The antibody Fv studied here covers a mixed surface on an ArsR family transcriptional regulator from an unclassified Candidatus Bathyarchaeota: a largely hydrophobic helical patch, together with strands and a loop that carry charged side chains. All structures are computed, and every verdict on binding is a prediction drawn from a modeled interface, not a measurement.

Target sequence: MRTPLHTAIVELLAKNPSGLTDVEIYEKLKEQYEELSFNQLMKILLKLEINGIVRVTRYQKDTLKVELLTE

Starting Fv: VH: EVQLVQSGAEVKKPGESLKISCKGSGYTYPLYVIGWVRQMPGKGLEWMGDILIIKSSTYYSEKFKVQVTISADKSISTAYLQWSSLKASDTAMYYCARIGYKGGNRGWYWGQGTLVTVSS VL: DIVMTQTPLSLSVTPGQPASISCRSSQSLVEDDGKTYLHWYLQKPGQSPQLLIYEVSNRYEGVPDRFSGSGSGTDFTLKISRVEAEDVGVYYCMQDLRNPTTFGQGTKVEIK

Structure prediction before any mutation:
């Protein structure tokens, strides 16, 4: 039985309170979710950001830093 | 399929303003970075700057930062390149591109280009 | 800014013969993740640039195996083992490790 992907992202970010890059999230989740595409991850991160669950900021050129919002 | 569609060719006179567009389709654009590249006639490629659409977070090449404005409308997944006063030296092909080689993405995905001609 | 220097700037090749293009960066293009942010694009006449090789040596999908990339650190090479008519255009190396993204000057490849 596999945790829903959006829940797995939130749990991963909770374990990493300083945040993770979108690439780091993708690489860690690919271990359990082999069919995961980067575009699918982007769609989920957008939903989480719009709903105020995470904060997305620009880290470098095209890399995003993602932090869980604790409010 | 992902596509970037740019606005059509422009013929302008010196001193006129211009705003050209780059609209994404087929995926959620606001979290992607869109870059702008100039190619003067017979010349190479020059990166002008880019924007993270959802935050309107921009980087400009030092050469271009006072010459153009890069902006976005996240509600329609569109990036813009804008001049307040065109010069004949602005005559060029302008490309937009989705930037990235991360997470299995395999390079920049380019729009078709917008030809801008500025002449008296 | 990371300066990208290509040589030669122009190359005239007999069909079926090899071609080699050099690209040198003013700084290392290797990031902490071990990846090297050097890529090769081809711009065919009248077209947008198209990706050939990403991260030094990886051929993009659909790119013929006559194209190969190599190099490390600051010195990189694109090779075409047998140039065909469809390979005509301008080849660019590009770094996207740091802003500003920079391109080499381009190498125009023509058929003799």
């Amino acid at each position: 039985m596999r945790t829903p992907l959006h829940t797995a992202i939130v749990e991963l970010l909770a374990k990493n309170p300083s945040g993770l890059t979108d690439v780091e999230i993708y690489e860690k989740l690919k271990e359990q979710y082999e069919e995961l595409s980067f575009n699918q991850l982007m769609k989920i991160l957008l939903k989480l950001e719009i709903n105020g669950i995470v904060r997305v900021t620009r880290y470098q050129k095209d890399t995003l830093k993602v932090e869980l919002l604790t409010e | 399929e992902v596509q970037l569609v740019q606005s059509g060719a422009e013929v302008k006179k010196p001193g006129e303003s211009l705003k050209i567009s780059c609209k994404g389709s087929g995926y959620t654009y606001p979290l992607y970075v869109i870059g702008w590249v100039r190619q003067m006639p017979g010349k190479g490629l020059e990166w002008m700057g880019d924007i993270l659409i959802i935050k309107s977070s921009t980087y400009y090449s030092e050469k271009f930062k006072v010459q153009v404005t890069i902006s976005a409308d996240k509600s329609i997944s569109t990036a813009y390149l804008q001049w307040s006063s065109l010069k004949a030296s602005d005559t060029a092909m302008y490309y937009c591109a989705r930037i990235g080689y991360k997470g299995g993405n395999r390079g920049w995905y380019w729009g078709q280009g917008t030809l801008v001609t500025v002449s008296s | 800014d990371i300066v990208m220097t290509q040589t030669p700037l122009s190359l005239s090749v007999t069909p079926g013969q090899p071609a080699s293009i050099s690209c040198r960066s003013s700084q290392s293009l290797v990031e902490d993740d071990g990846k090297t942010y050097l890529h090769w694009y081809l711009q065919k006449p009248g077209q947008s640039p198209q990706l050939l090789i990403y991260e030094v040596s990886n051929r993009y999908e659909g790119v013929p195996d006559r194209f190969s990339g190599s190099g490390s650190g600051t010195d990189f090479t694109l090779k075409i083992s047998r140039v065909e008519a469809e390979d005509v255009g301008v080849y660019y190396c590009m770094q996207d490790l740091r802003n500003p993204t920079t391109f080499g000057q381009g190498t125009k490849v023509e058929i003799k």

Residues are numbered sequentially along each chain, not by an antibody convention. In the starting model, heavy-chain L31 in CDR-H1 rests among target M42, L45, L46, V56 and L64. Heavy-chain D50, K55 and K102 form salt bridges with target R58, E49 and D22, respectively, while CDR-L3 holds target K61. Each mutant is built on and compared with the best design so far, called the template.

The first mutant, light-chain E31D, ranks lower than the starting Fv. The original glutamate in CDR-L1 only grazes target Q60, and aspartate keeps its charge on a shorter side chain. The mutant cannot be placed reliably on the target, and so marginal a contact does not explain the decline.

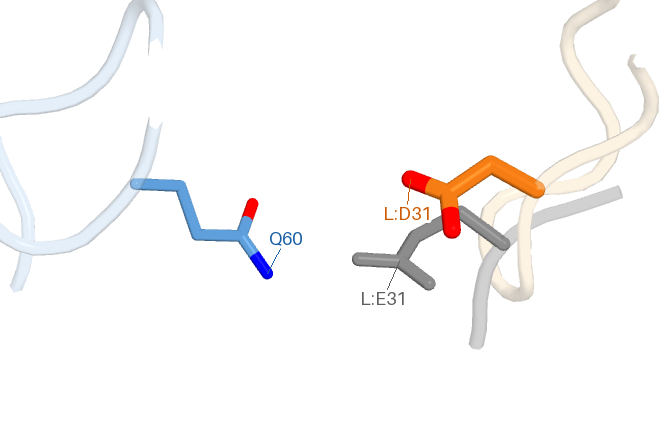
Light-chain E31D beside target Q60, with the old side chain in gray, the new one in orange and the target in blue. The close-ups each come from a single predicted structure, whose polar contacts are dashed; a bond that most other predictions lack is treated as absent in the text.

With heavy-chain I54S+G100I, predicted affinity falls. I54 in CDR-H2 lightly touches target L46 and E49, as G100 in CDR-H3 does target D62. The mutant's binding geometry is uncertain. Lost hydrophobic surface at 54 or added bulk at 100 could be responsible, but the pair does not separate them.

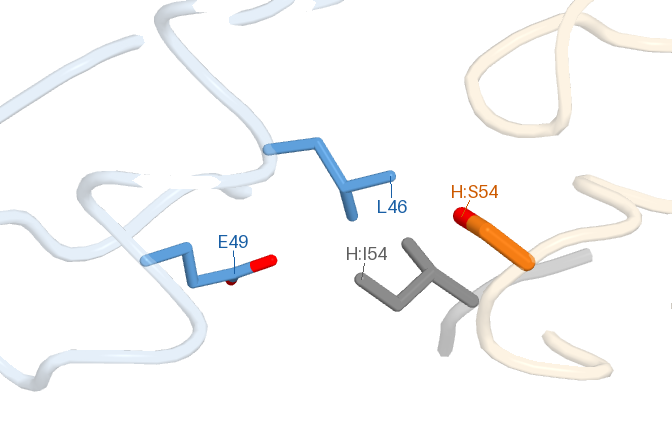
Heavy-chain I54S with target L46 and E49.

Heavy-chain K102Y is predicted to be deleterious. This CDR-H3 lysine pairs with target D22, lies against target F38 and D62, and hydrogen-bonds to the D62 backbone. No dependable pose emerges for the mutant, but a neutral, bulky ring is probably a poor substitute for a flexible cation among acidic residues.

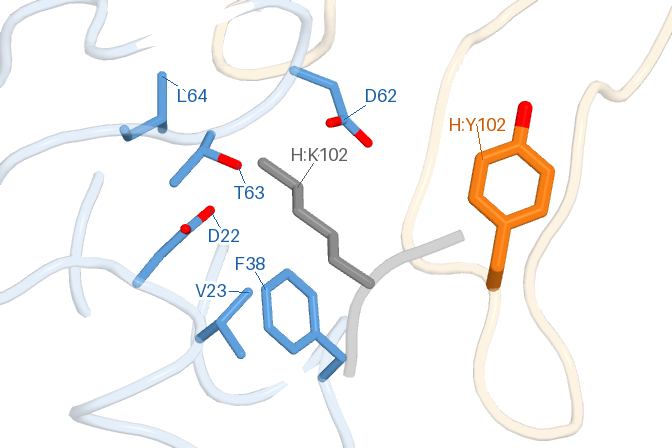
Heavy-chain K102Y laid onto the earlier design's pose, near target D22, F38 and D62.

Heavy-chain V33W ranks worse. The small CDR-H1 valine sits against target R58, which heavy-chain D50, L52 and Y59 also surround. Tryptophan may overcrowd this site, although the mutant complex is too uncertain to confirm it.

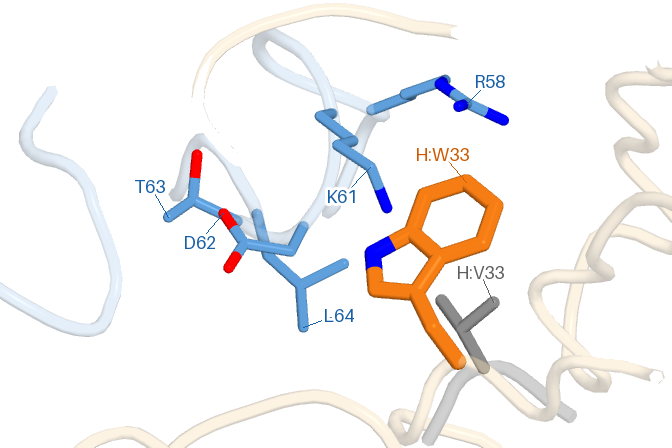
Heavy-chain V33W with target R58 and K61 through L64.

For heavy-chain G103P, predicted affinity rises sharply. Where the CDR-H3 glycine merely brushes target F38, proline packs against both Y26 and F38 of the target. In CDR-H1, heavy-chain Y27 gains contact with target L46, and heavy-chain T28 gains a hydrogen bond to target N39. Proline's ring suits aromatic faces and restricts the backbone, so it plausibly adds packing while steadying the loop. This mutant becomes the template.

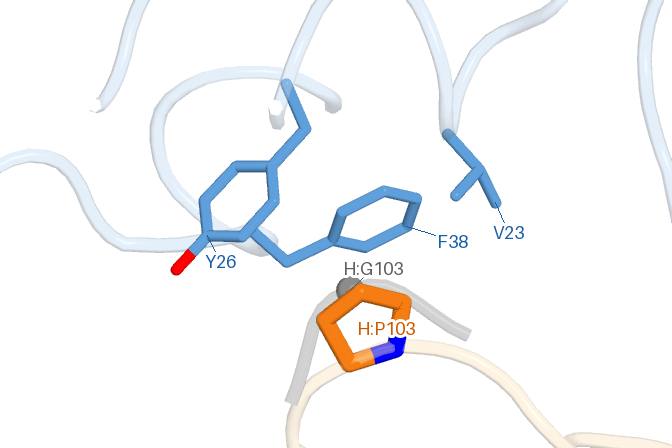
Heavy-chain G103P with target V23, Y26 and F38.

Next door, heavy-chain K102G ranks far lower. Glycine has no side chain to reach target D22 or cover target F38, and the mutant finds no convincing pose. Since both a large and a minimal replacement fare poorly, the site seems to need lysine's combination of charge and reach.

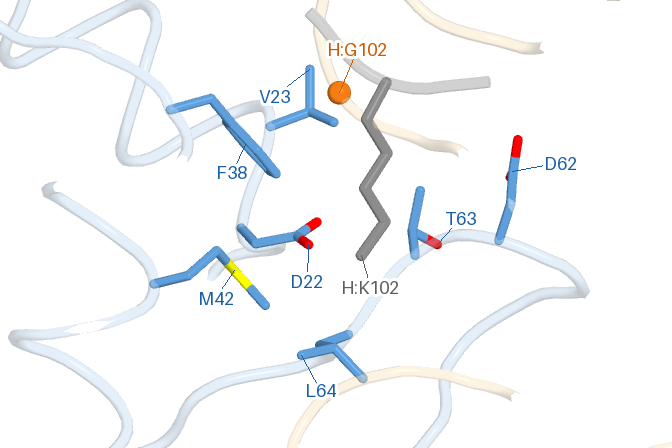
Heavy-chain K102G among target residues including D22, F38 and D62.

Heavy-chain P103A ranks worse than the template. Alanine still meets target Y26 and F38, so the contact partners alone do not account for the difference. Proline's fuller ring or its backbone constraint may supply the advantage, and P103 stays.

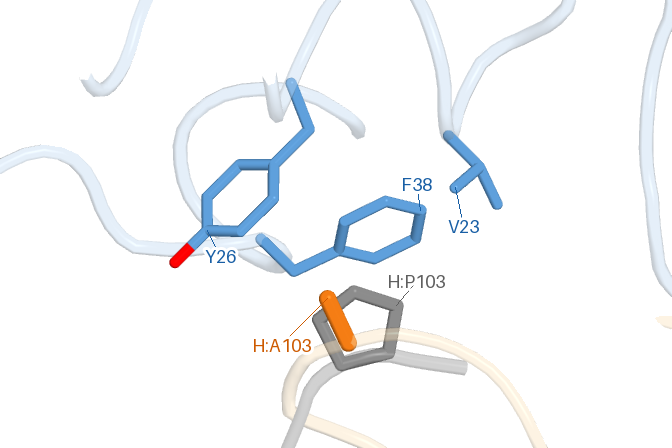
Heavy-chain P103A beside target V23, Y26 and F38.

Predicted affinity falls with heavy-chain Y101G. The CDR-H3 tyrosine shares a backbone hydrogen bond with target D62, whereas glycine scarcely reaches that residue. Heavy-chain Y27 also loses its contact with target L46. Removing a side chain can disturb a backbone interaction, here perhaps by loosening the loop.

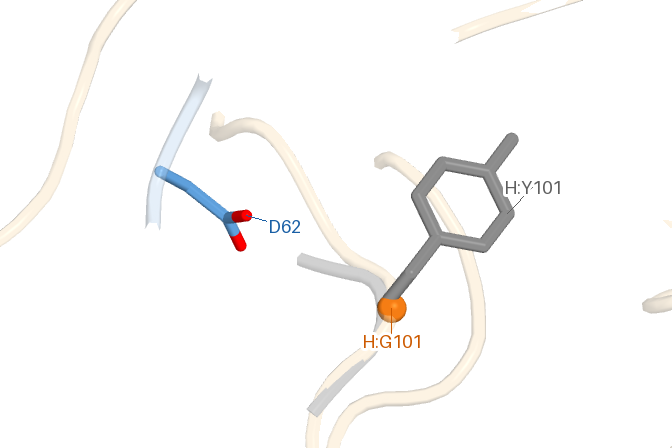
Heavy-chain Y101G with target D62.

The double mutant heavy-chain S57Q + light-chain L97Y is predicted to be neutral. In CDR-H2, glutamine trades the serine's backbone hydrogen bond with target R58 for packing against it. In CDR-L3, where leucine only skims target K61, the tyrosine and light-chain D96 gain backbone hydrogen bonds to that lysine, while light-chain N99 and T101 lose their hydrogen bonds to it. The exchanges may cancel, and neither mutation is kept.

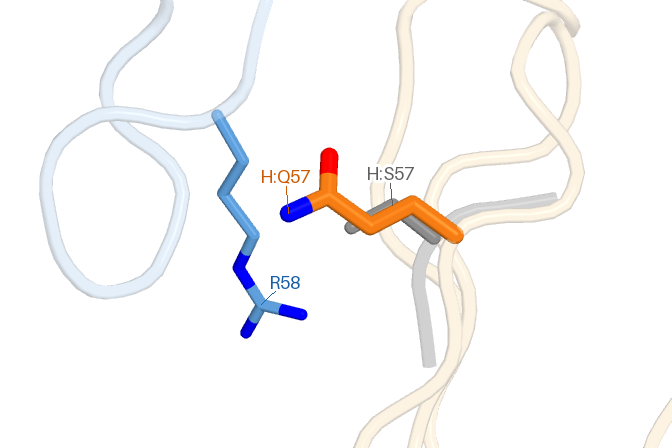
Heavy-chain S57Q with target R58.

Light-chain L97F ranks level with the template and is not adopted. Like leucine, phenylalanine makes only glancing contact with target K61, so the ring appears to add little.

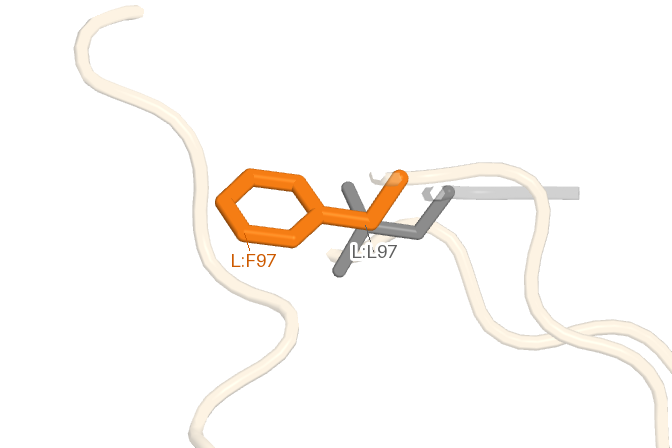
Light-chain L97F, with no target residue near enough to be drawn.

Heavy-chain I53P+Y101G ranks far higher. Position 53 in CDR-H2 has no lasting target contact before or after, and position 101 gives up its backbone hydrogen bond to target D62. The gains appear in CDR-H1, where heavy-chain T28 and P30 pick up packing against target L46, and heavy-chain Y32 a hydrogen bond to target N39. Meanwhile, heavy-chain Y27 leaves target K43 and L46, and T28 releases target N39.

Y101G alone ranks worse on this same template, so I53P makes the difference when glycine occupies position 101, presumably by reshaping the loops. Whether it would help alone is unknown. Both mutations enter the template.

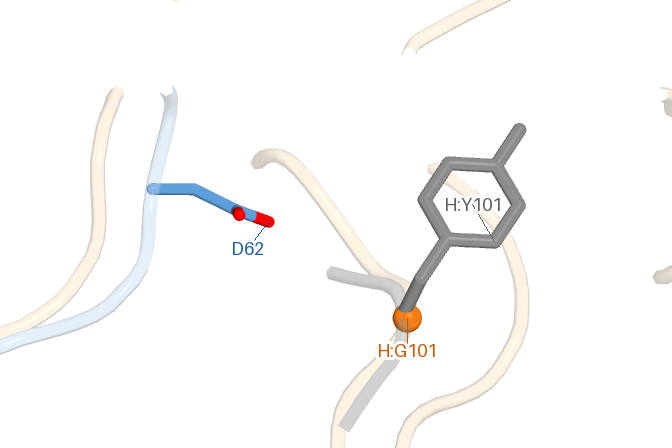
Heavy-chain Y101G in the double mutant, with target D62.

Heavy-chain T28N+N105I is predicted to be strongly deleterious. T28 lies against target M42 and L46. Asparagine keeps M42, hydrogen-bonds to its backbone and touches target K43, but leaves L46. In CDR-H3, isoleucine forfeits the hydrogen bond from N105 to target N39. Either loss could matter, and a new hydrogen bond from heavy-chain Y59 to the backbone of target Q60 does not compensate.

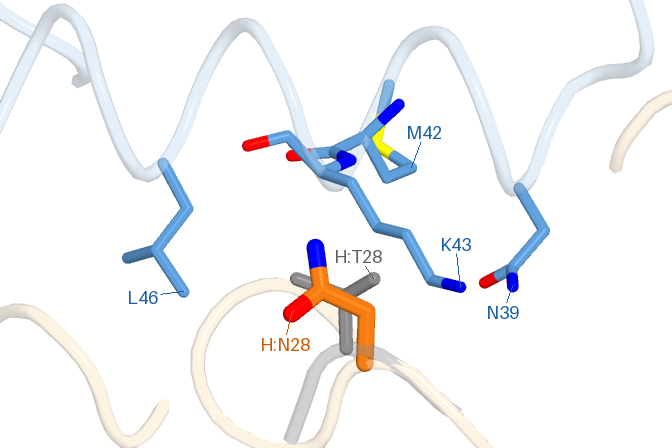
Heavy-chain T28N with target N39, M42, K43 and L46.

On the present template, light-chain L97F is again predicted to be neutral. The faint contact with target K61 disappears, and heavy-chain Y59 gains a hydrogen bond to the backbone of target Q60. The template keeps its leucine.

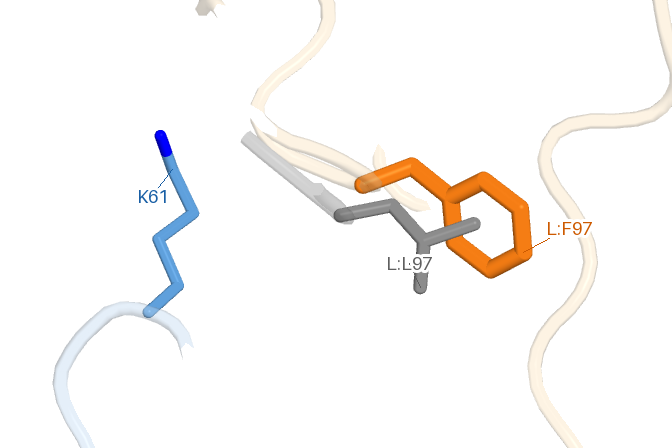
Light-chain L97F with target K61.

With heavy-chain T28Y, predicted affinity falls steeply. Tyrosine contacts target K43 in place of M42 and L46. This single mutation isolates position 28 and suggests that compact threonine fits against the hydrophobic helix face where a large ring cannot. Asparagine, too, drifts from L46 toward K43.

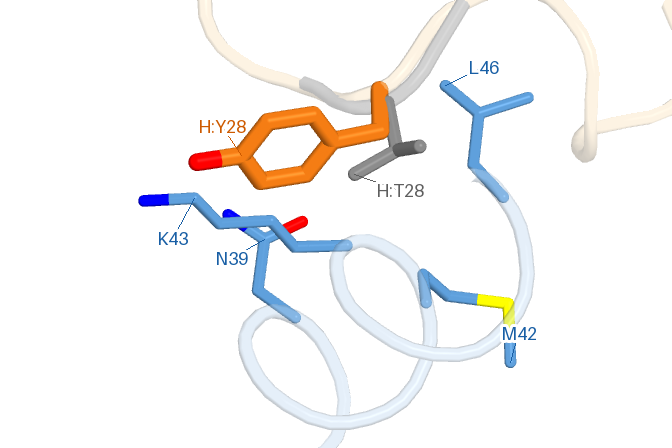
Heavy-chain T28Y beside target N39, M42, K43 and L46.

Heavy-chain L52T + light-chain R98Y ranks far worse. The CDR-H2 leucine spans target R58 and L64, whereas threonine only grazes target D62. In CDR-L3, tyrosine drops the arginine's slight contact with target K61. Heavy-chain L31 also loses target L45, and heavy-chain V33 and K102 no longer pack against D62. The contacts point to L52T as the likelier cause, although neither mutation is tested alone.

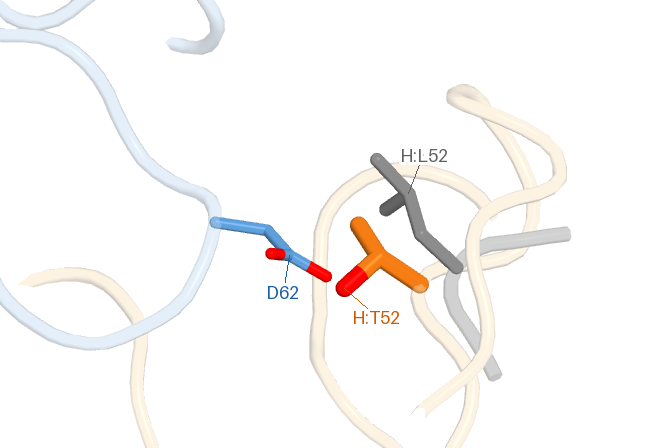
Heavy-chain L52T near target D62, with the old binder laid onto the new pose.

The best design overall carries heavy-chain I53P+Y101G+G103P. It ranks far higher than the starting Fv, and its interface is predicted with confidence.

Final Fv: VH: EVQLVQSGAEVKKPGESLKISCKGSGYTYPLYVIGWVRQMPGKGLEWMGDILPIKSSTYYSEKFKVQVTISADKSISTAYLQWSSLKASDTAMYYCARIGGKPGNRGWYWGQGTLVTVSS VL: DIVMTQTPLSLSVTPGQPASISCRSSQSLVEDDGKTYLHWYLQKPGQSPQLLIYEVSNRYEGVPDRFSGSGSGTDFTLKISRVEAEDVGVYYCMQDLRNPTTFGQGTKVEIK

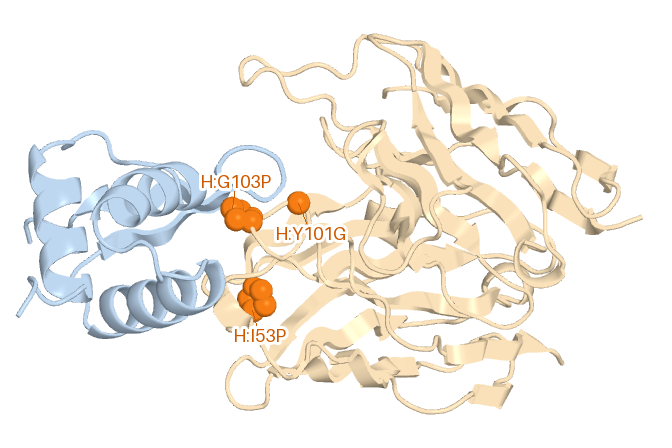
The final complex, with the target in pale blue, the binder in pale orange and side chains that differ from the start as orange spheres.

Against this target, the predictions favor an interface led by the heavy chain. The hydrophobic patch around target M42, L45, L46 and L64 takes compact or aliphatic side chains, supplied by heavy-chain T28, P30, L31 and L52. Target Y26 and F38 prefer proline at heavy-chain 103 over glycine or alanine. Target D22, E49 and R58 are matched by opposite charges at heavy-chain K102, K55 and D50, of which only K102 is probed by mutation. Polar side chains complete the site, with heavy-chain Y32 and N105 bonding to target N39, and light-chain N99 and T101 to target K61.

The predictions also favor heavy-chain P53 together with G101, although neither steadily touches the target. They argue against replacing heavy-chain K102, putting large aromatics at heavy-chain 28 or 33, introducing G101 without P53 and, less certainly, shortening heavy-chain L52. An aromatic ring at light-chain 97 brings no predicted gain.